# An antibody interface with a Cyclobacteriaceae antitoxin domain

The starting design was an antibody Fv modelled against an antitoxin Xre/MbcA/ParS-like toxin-binding domain-containing protein from Cyclobacteriaceae, with its light chain supplying most of the contacts. All structures and outcomes were predicted computationally, and none was measured.

Target: MKNYSEKFETLTKDKFQNIMEEPMDIYLVANQGLAASFLSKFKEAFSLGLSQIAAILSSSEPTLYRRIKENKSLPKQEAIKLLEATDMFFHGEEVIGSKENFFKWMELPNTALGGLTPMEVISYPEGISKVRDLLHRIEYGVYS

Starting design: VH: DVQLQESGPSLVKPSQTLSLTCSVTGDSITSKYWSWIRKFPGNRLEYMGYVANDGGTAYNPSLKSRISITRDTSKNQYYLDLNSVTTEDTATYYCANQPFNYWGQGTLVTVSA VL: DIVLTQSPATLSVTPGNSVSLSCRASQSVYQLLHWYQQKSHESPRLLIKAVFILQSGIPSRFSGSGSGTDFTLSINSVETEDFGMYFCQQVNSQPLTFGGGTKLEIK

Here is the predicted structure of the unmutated complex.
């Protein structure tokens, strides 16, 4: 897992307080508290609708809207999944070659995912990991 | 704006080591996987192996320990060494990133007694 | 190793007509297959990743289809710049392998 902290801050024009260098860094950032305003940065950075983000987080639009309005720390489970999705999305943009092509690929049914789309799969338990493994195979031809 | 360029000898004698350099500009070699591919007479392409962003390597088993891929991050270069060459190693050698969207121009290496 | 068999070996076409190039894998590679074009004295050019993903700068007349073991590259209304060699590549298993190629030539 690459450290995308500086890349994400550059892309979203926001500063992380911590540098994520290792996979465990996601859990450390989530444990310190990830502000709900990160939801807005994530939405803007990846041009996603709030309903799509709710599906990724196993949450609802009204819940996410309230979290943004109150601007408190996200629940740890939501923070972890949001950071994992961010990391995977940056990796996917790099592997597929562009943001536009990556998100088109995310909406295509994929036989390696049993005919589901990558976007559908990331809402399931372990789904982000499965899509990350598929991206690794596209990039290198190895099982990660 | 990523560019790769192969350099090295165009003629190598049998039993010697073929050594090639790939010079990379426009990106850091620590940010991607970097590979060698060769094209034999008759248009057959063979994937030879890679050096990863962390310096780890993997090789096509068909090359049976004859192959070594190394890098020098300070020069932003990576290298191919192919030992104990024969005339069957005559090919055009390409360097490329993975996932294969940037390729060098290719360099023909002839193995001849 | 996974063997990729491309057919036909040579395809002669008049510009303006459409063609389909076949790539068949010896075992399933799911959708982990790429297509390349190589013109004389040039390096390979990536056209399509993972069966469907048209790369930046590649004309929309190129498209890919298939899954599992049978794959097709389609070129709708061939233009003179399209003549050359076409290769498929599987990225499902190491070692990564290429097909033997199809030569697309003017008729």
């Amino acid at each position: 897992m690459k450290n995308y902290s500086e890349k994400f801050e550059t892309l979203t024009k926001d500063k992380f307080q911590n540098i994520m260098e290792e996979p465990m860094d996601i859990y450390l950032v989530a444990n310190q508290g990830l502000a709900a305003s990160f939801l807005s940065k994530f939405k803007e950075a990846f041009s996603l609708g709030l309903s799509q983000i709710a599906a990724i987080l196993s949450s609802s639009e009204p819940t996410l809207y309230r979290r943004i309005k109150e601007n408190k720390s996200l629940p740890k489970q939501e923070a972890i999944k949001l950071l994992e999705a961010t990391d995977m999305f940056f990796h996917g943009e790099e592997v597929i070659g562009s943001k536009e092509n990556f998100f088109k690929w995310m909406e295509l049914p994929n036989t390696a995912l049993g005919g589901l789309t990558p976007m559908e799969v990331i809402s399931y338990p372990e789904g982000i990991s499965k899509v990350r493994d598929l991206l690794h195979r596209i990039e290198y031809g190895v099982y990660s | 704006d990523v560019q790769l360029q192969e350099s090295g000898p165009s003629l190598v004698k049998p039993s010697q080591t073929l050594s090639l350099t790939c010079s990379v500009t426009g990106d850091s070699i620590t940010s991607k996987y970097w590979s060698w591919i060769r094209k034999f007479p008759g248009n057959r392409l063979e994937y030879m192996g890679y050096v990863a962003n962390d310096g780890g390597t993997a090789y096509n088993p068909s090359l049976k320990s004859r192959i070594s891929i190394t890098r020098d991050t300070s020069k932003n270069q990576y290298y191919l060494d192919l030992n104990s060459v024969t005339t069957e190693d005559t090919a055009t050698y390409y360097c490329a990133n993975q996932p294969f969207n940037y390729w060098g121009q290719g360099t023909l290496v002839t193995v001849s007694a | 190793d996974i063997v990729l068999t491309q057919s036909p070996a040579t395809l002669s076409v008049t510009p303006g007509n459409s063609v389909s190039l076949s790539c068949r894998a010896s075992q399933s590679v799911y959708q982990l297959l790429h297509w390349y074009q190589q013109k004389s004295h040039e390096s390979p050019r990536l056209l399509i990743k993972a069966v469907f993903i048209l790369q930046s700068g590649i004309p929309s007349r190129f498209s890919g289809s298939g899954s599992g073991t049978d794959f097709t590259l389609s070129i709708n209304s061939v233009e003179t710049e399209d003549f050359g060699m076409y290769f498929c590549q599987q990225v499902n298993s190491q070692p990564l392998t290429f097909g033997g190629g199809t030569k697309l030539e003017i008729k």

Antibody residues are labelled HC (heavy chain) or LC (light chain), and unlabelled residues belong to the target. Numbering is sequential along each chain.

LC CDR-L1 reached the N110–A112 loop and the helical residues R137 and I138, while CDR-L2 lay against I96, N101, W105 and L108. CDR-L3 and the heavy chain gathered around the target's C-terminal stretch, R137–V142.

## Around E139 and Y140

The first variant combined HC Y50D, HC P99L and LC I53V. HC Y50 in CDR-H2 had grazed V142, HC P99 in CDR-H3 had rested on E139, and LC I53 had lain against I96 and W105. It scored far below the starting design and had no reliable pose. Lost hydrophobic surface or a loosened CDR-H3 could have been responsible.

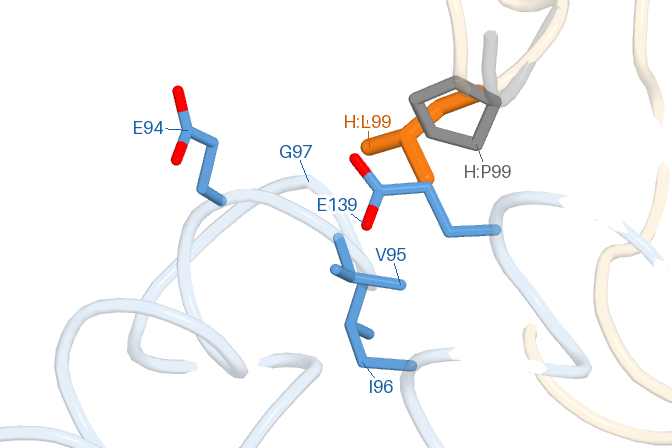
HC P99L, laid onto the earlier pose near E94–G97 and E139, with the old side chain gray, the new one orange and target residues blue. Dashes in these pictures mark polar contacts in a single prediction; the text goes by what most predictions agree on, which may be fewer bonds.

HC P99S replaced the same proline, alongside LC L54V and LC S93N. The backbone of LC L54 had hydrogen-bonded to N101, while LC S93 had no lasting contact. The result was inferior by the score, and its placement was uncertain. Both proline replacements removed a ring that restrains the backbone, although neither was tested alone.

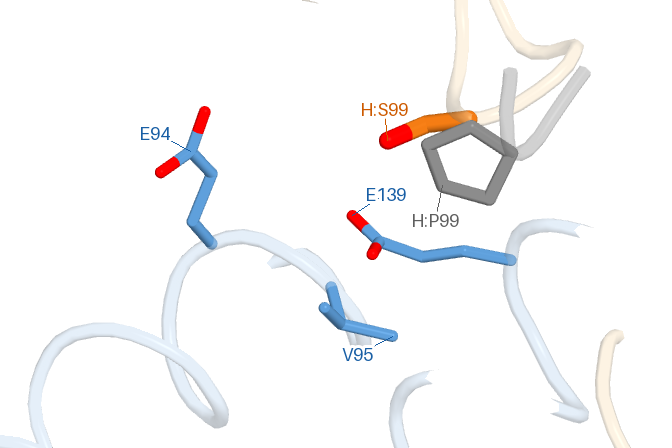
HC P99S near E94, V95 and E139.

LC L96R, made singly, altered a CDR-L3 leucine that brushed Y140 and G141. It was predicted to destabilize the complex severely, and no dependable pose emerged. This position typically lies near the junction of the two variable domains, where a long, charged side chain was probably hard to accommodate.

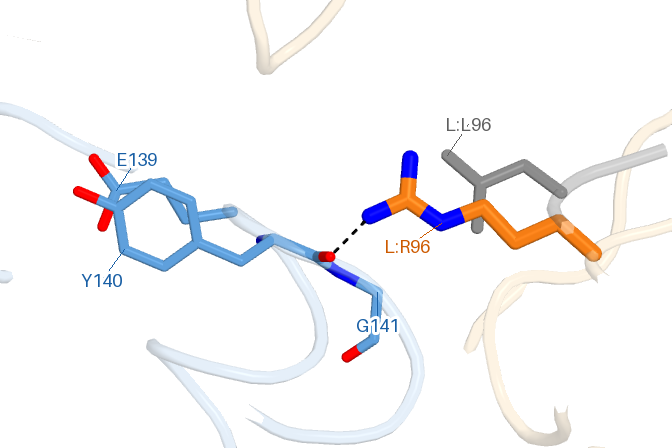
LC L96R beside E139, Y140 and G141.

## The CDR1 loops and neighbouring contacts

HC Y33A, LC Q31L and LC A50I changed three contacts together. HC Y33 had leaned on Y140, LC Q31 had hydrogen-bonded to N110 and the T111 backbone, and LC A50 had touched I138. The variant fell far below the start, without a settled pose. Removing an aromatic ring, removing a polar amide and crowding a small site were all plausible costs.

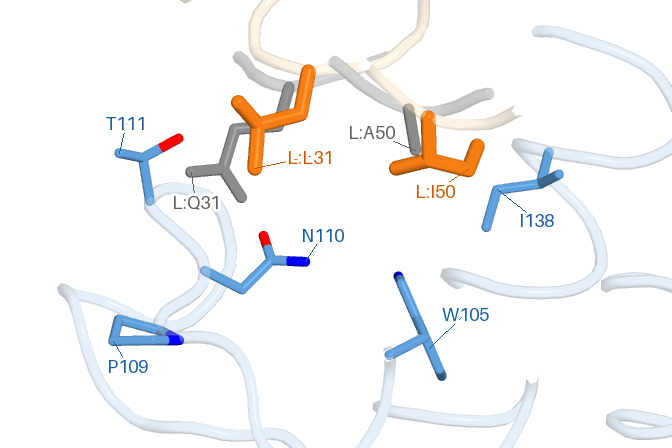
LC Q31L and LC A50I with W105, P109–T111 and I138.

HC P99L, at the E139 contact, was next paired with HC S31Q and LC L32A. HC S31 had only skimmed K2, whereas LC L32 had sat against R137 and I138. A large destabilization was predicted, and the antibody could not be placed reliably. Alanine may have been too short to cover I138, but the proline loss confounded that reading.

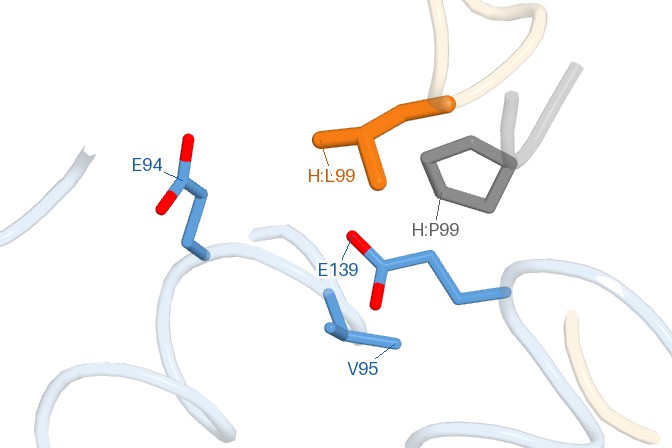
HC P99L near E94, V95 and E139.

HC K32Y, HC N53Q and LC S93F involved peripheral residues, of which only HC K32 reached the target, lightly at E94. This variant also scored far below the start and lacked a credible pose. The sparse original contacts did not explain the loss.

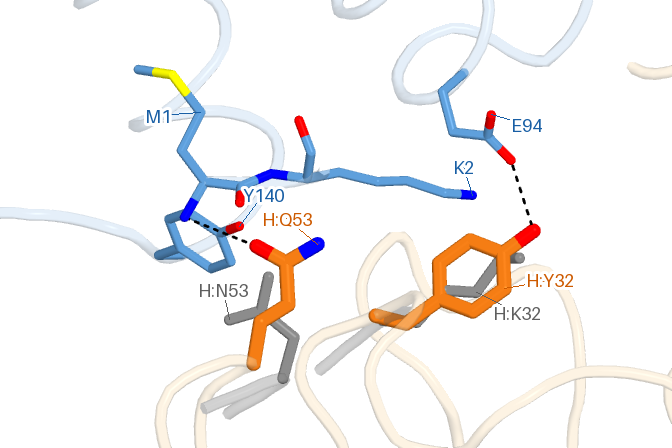
HC K32Y and HC N53Q with M1, K2, E94 and Y140.

LC F52W, LC S56E and LC N92H followed. LC F52 in CDR-L2 had contacted L108, LC S56 had no steady partner, and LC N92 in CDR-L3 had hydrogen-bonded to R137. The score was essentially unchanged, and the start remained the running best. The tryptophan spread across K104, W105 and L108, the histidine kept the R137 bond, and the glutamate stayed free. LC Y30 and LC S67 gained contacts with T111, while LC Q31 lost its bond to that residue's backbone, so gains and losses may have cancelled.

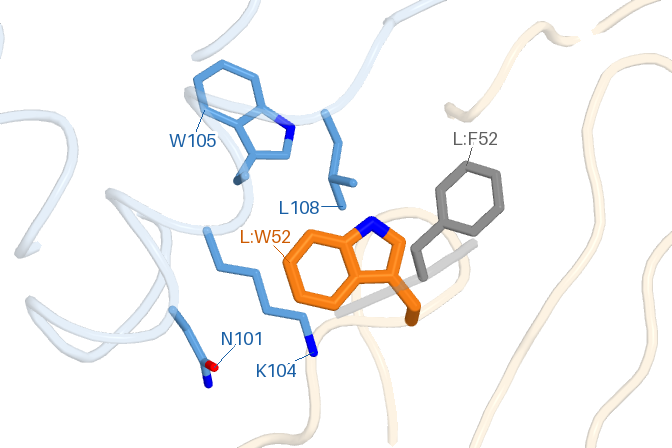
LC F52W against N101, K104, W105 and L108.

LC N92F replaced the same partner of R137, together with HC N53F and LC S93I at positions lacking steady contacts. The variant was inferior by the score, with an unresolved pose. Unlike asparagine or histidine, phenylalanine cannot accept a side-chain hydrogen bond from arginine, which may have contributed.

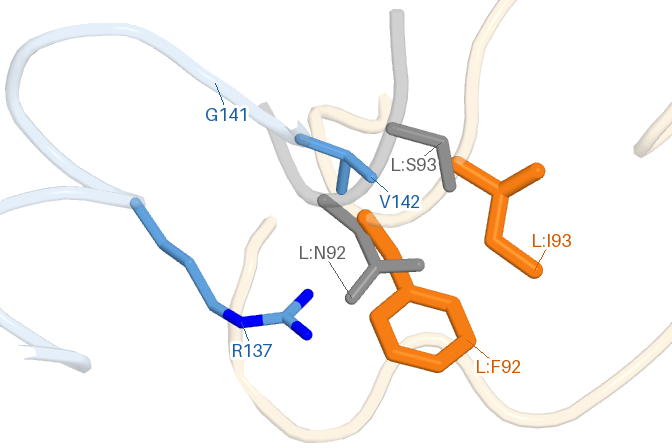
LC N92F and LC S93I near R137, G141 and V142.

HC T30R, at a position without a steady contact, accompanied LC Q31E at the N110–T111 contact and LC L32V at the R137–I138 contact. The variant scored far above the start, and all three changes entered the running best. The glutamate kept the T111 backbone bond and exchanged the N110 bond for another to T111. The valine retained both neighbours, and the arginine found no partner. LC Y30 also settled against T111, and framework residue LC K49 against I96. A carboxylate suits a threonine's hydroxyl and backbone NH, so CDR-L1 may have seated better, though no single change could be credited.

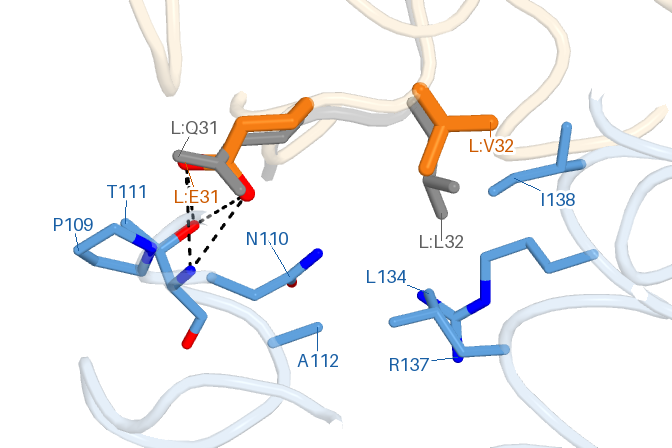
LC Q31E and LC L32V with P109–A112, L134, R137 and I138.

## CDR-L3 and the surrounding loops

HC Y33M, LC F52L and LC N92V altered the contacts with Y140, L108 and R137, respectively; LC N92 by then also shared a backbone hydrogen bond with V142. The complex was predicted to be strongly destabilized relative to the running best, and no trustworthy pose remained. Losing two aromatic rings and a hydrogen-bond acceptor offered a likely explanation.

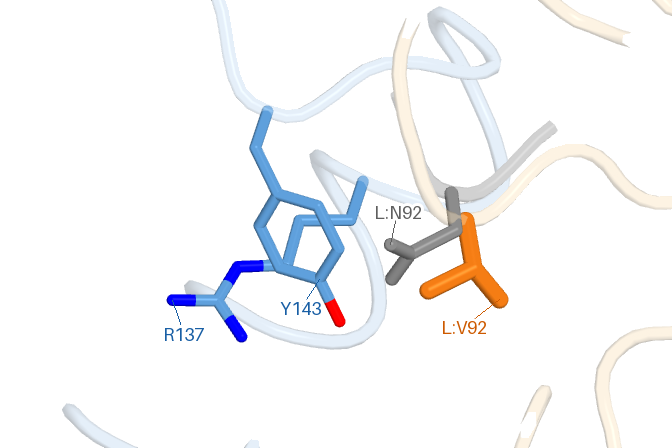
LC N92V with R137 and Y143.

HC P99W, LC S93F and LC L96E were then combined. The proline had nestled against V95 and E139, LC S93 had grazed V142, and LC L96 had skirted Y140 and G141. The score dropped far below the running best, leaving the pose undetermined. Charge at LC position 96 had already fared poorly alone, though either bulky ring could also have interfered.

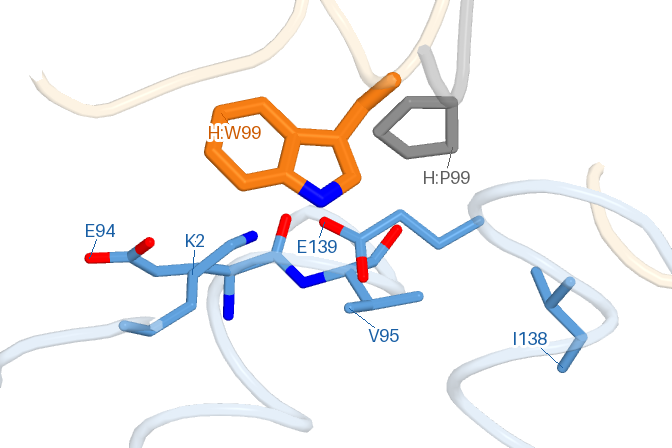
HC P99W among K2, E94, V95, I138 and E139.

LC S93K and LC L96I revisited those two light contacts, joined by HC K32R, whose lysine now formed a salt bridge with E94. This variant was superior by the score and became the running best. The arginine kept the bridge and lay against E94, despite approaching the like-charged K2. LC K93 only brushed G141 and S144, and LC I96 held no steady contact. Broader contact with E94 may have helped, but it was not isolated.

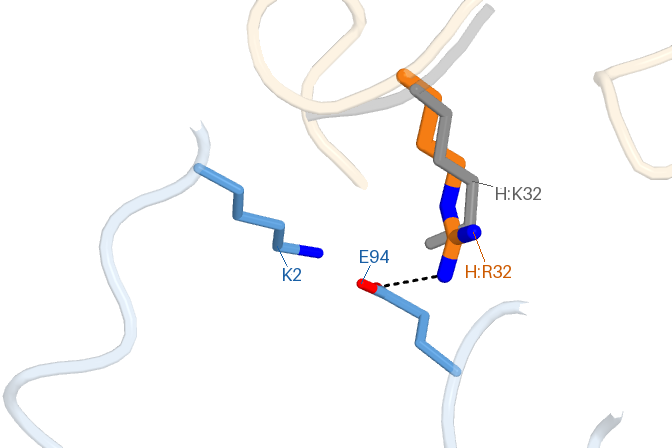
HC K32R between K2 and E94.

LC V91T alone changed a CDR-L3 valine that had rested on Y140. It was predicted to stabilize the complex and was carried forward. The threonine hydrogen-bonded to the backbones of R137 and I138, its own backbone bonded with G141, and HC Y50 gained contact with Y140. Threonine resembles valine in shape, but its hydroxyl probably satisfied carbonyls left exposed at the end of the target helix.

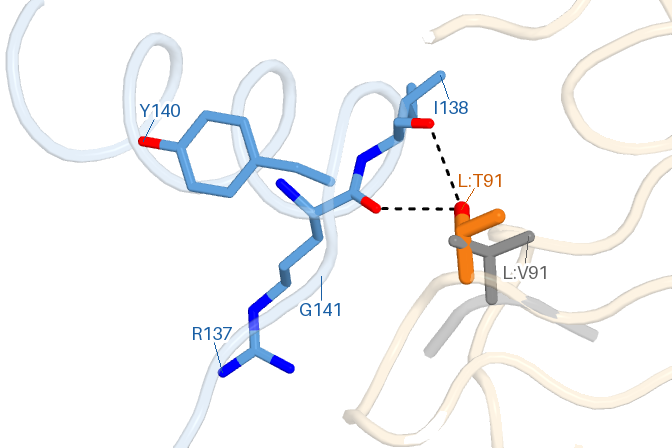
LC V91T with R137, I138, Y140 and G141.

HC I29S, LC F52R and LC I96L came next. HC I29 had no stable target contact, LC F52 lay on L108, and LC I96 had come to rest on Y140. The variant scored level with the running best and was not retained. The serine remained uninvolved, the leucine only grazed Y140 and G141, and the arginine still covered L108, presumably with its long hydrocarbon stem.

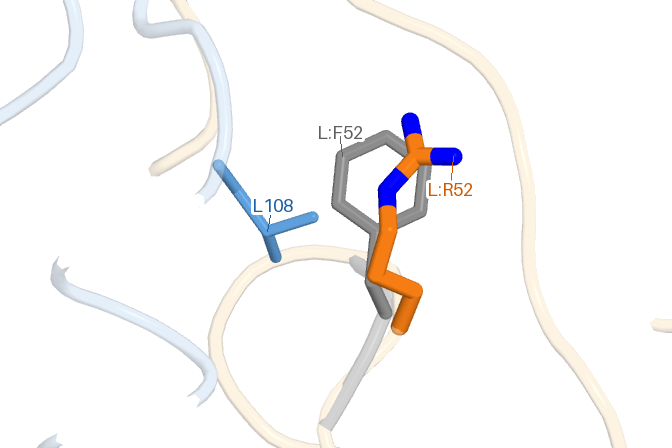
LC F52R beside L108.

HC Y33D, LC Y30W and LC K93N replaced a tyrosine against E139 and Y140, another against T111 and A112, and a lysine glancing off V142. The outcome was markedly inferior by the score. The aspartate hydrogen-bonded to Y140 but sat close to the negative E139. The tryptophan kept only A112, and the asparagine made faint contacts. LC I53 gained I96, but HC A58 lost Y143, LC K49 lost I138, and LC T91 lost its R137 bond. Charge repulsion may have helped unsettle the interface.

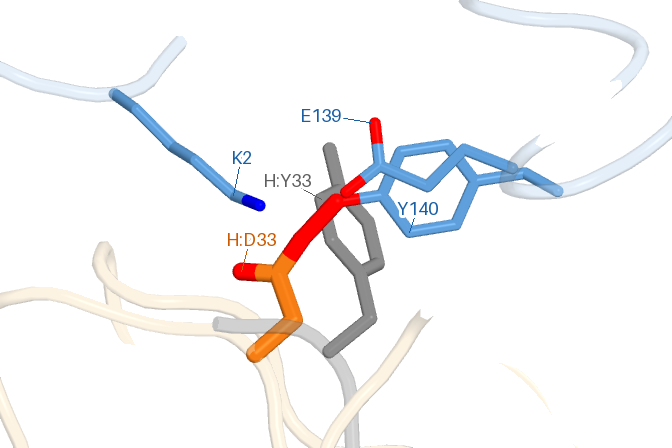
HC Y33D near K2, E139 and Y140.

LC F52I, LC T91V and LC I96L changed the contacts with L108, the R137–I138 backbone and Y140, respectively. The variant scored far below the running best. The isoleucine still met L108, and the leucine merely skimmed Y140. The valine kept the G141 backbone bond but lost both bonds to R137 and I138. New contacts from HC S31, HC R32 and LC K49 did not compensate. Since LC I96L had appeared in a neutral variant and LC V91T had helped alone, the missing hydroxyl was the likeliest cause, although LC F52I may have contributed.

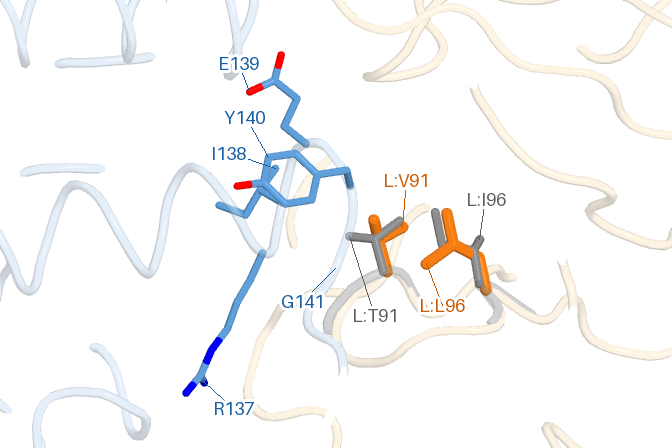
LC T91V and LC I96L along R137–G141.

## The resulting interface

The best design overall was the one completed by LC V91T. It also carried HC T30R, HC K32R, LC Q31E, LC L32V, LC S93K and LC L96I, and it scored far above the start with a confidently predicted interface. The HC R32 salt bridge to E94 did not persist in this model.

Best design: VH: DVQLQESGPSLVKPSQTLSLTCSVTGDSIRSRYWSWIRKFPGNRLEYMGYVANDGGTAYNPSLKSRISITRDTSKNQYYLDLNSVTTEDTATYYCANQPFNYWGQGTLVTVSA VL: DIVLTQSPATLSVTPGNSVSLSCRASQSVYEVLHWYQQKSHESPRLLIKAVFILQSGIPSRFSGSGSGTDFTLSINSVETEDFGMYFCQQTNKQPITFGGGTKLEIK

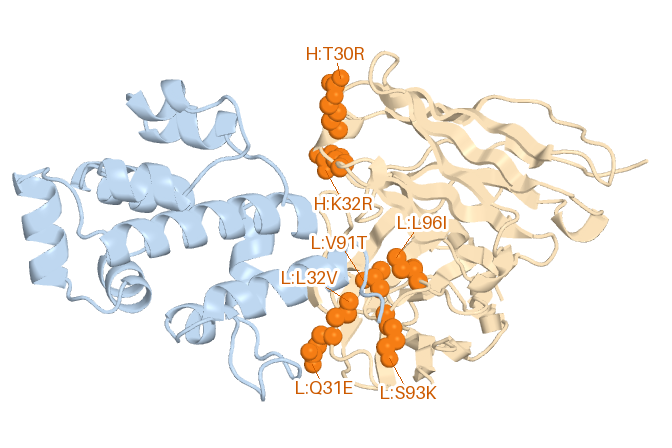
The whole complex, with the target pale blue, the antibody pale orange and side chains differing from the start as orange spheres.

The predictions favored a binder that combined hydrogen bonds and close packing along the target's R137–Y143 stretch. The clearest preference was for a small hydroxyl-bearing side chain at LC 91, facing the R137 and I138 backbone. Around it, the better designs had an acceptor for R137 at LC 92, glutamine at LC 94 along Y140–Y143, tyrosine at HC 33 and an uncharged aliphatic residue at LC 96. At the T111 loop and I138, glutamate at LC 31 and valine at LC 32 were favored as part of a joint change. LC 52, over L108, accommodated large side chains, either aromatic or arginine.

The predictions argued most directly against charge at LC 96. On evidence from combined changes, they also disfavored replacing HC P99, placing an acid beside E139 at HC 33, and removing the side-chain hydrogen-bonding groups at LC 31, 91 or 92.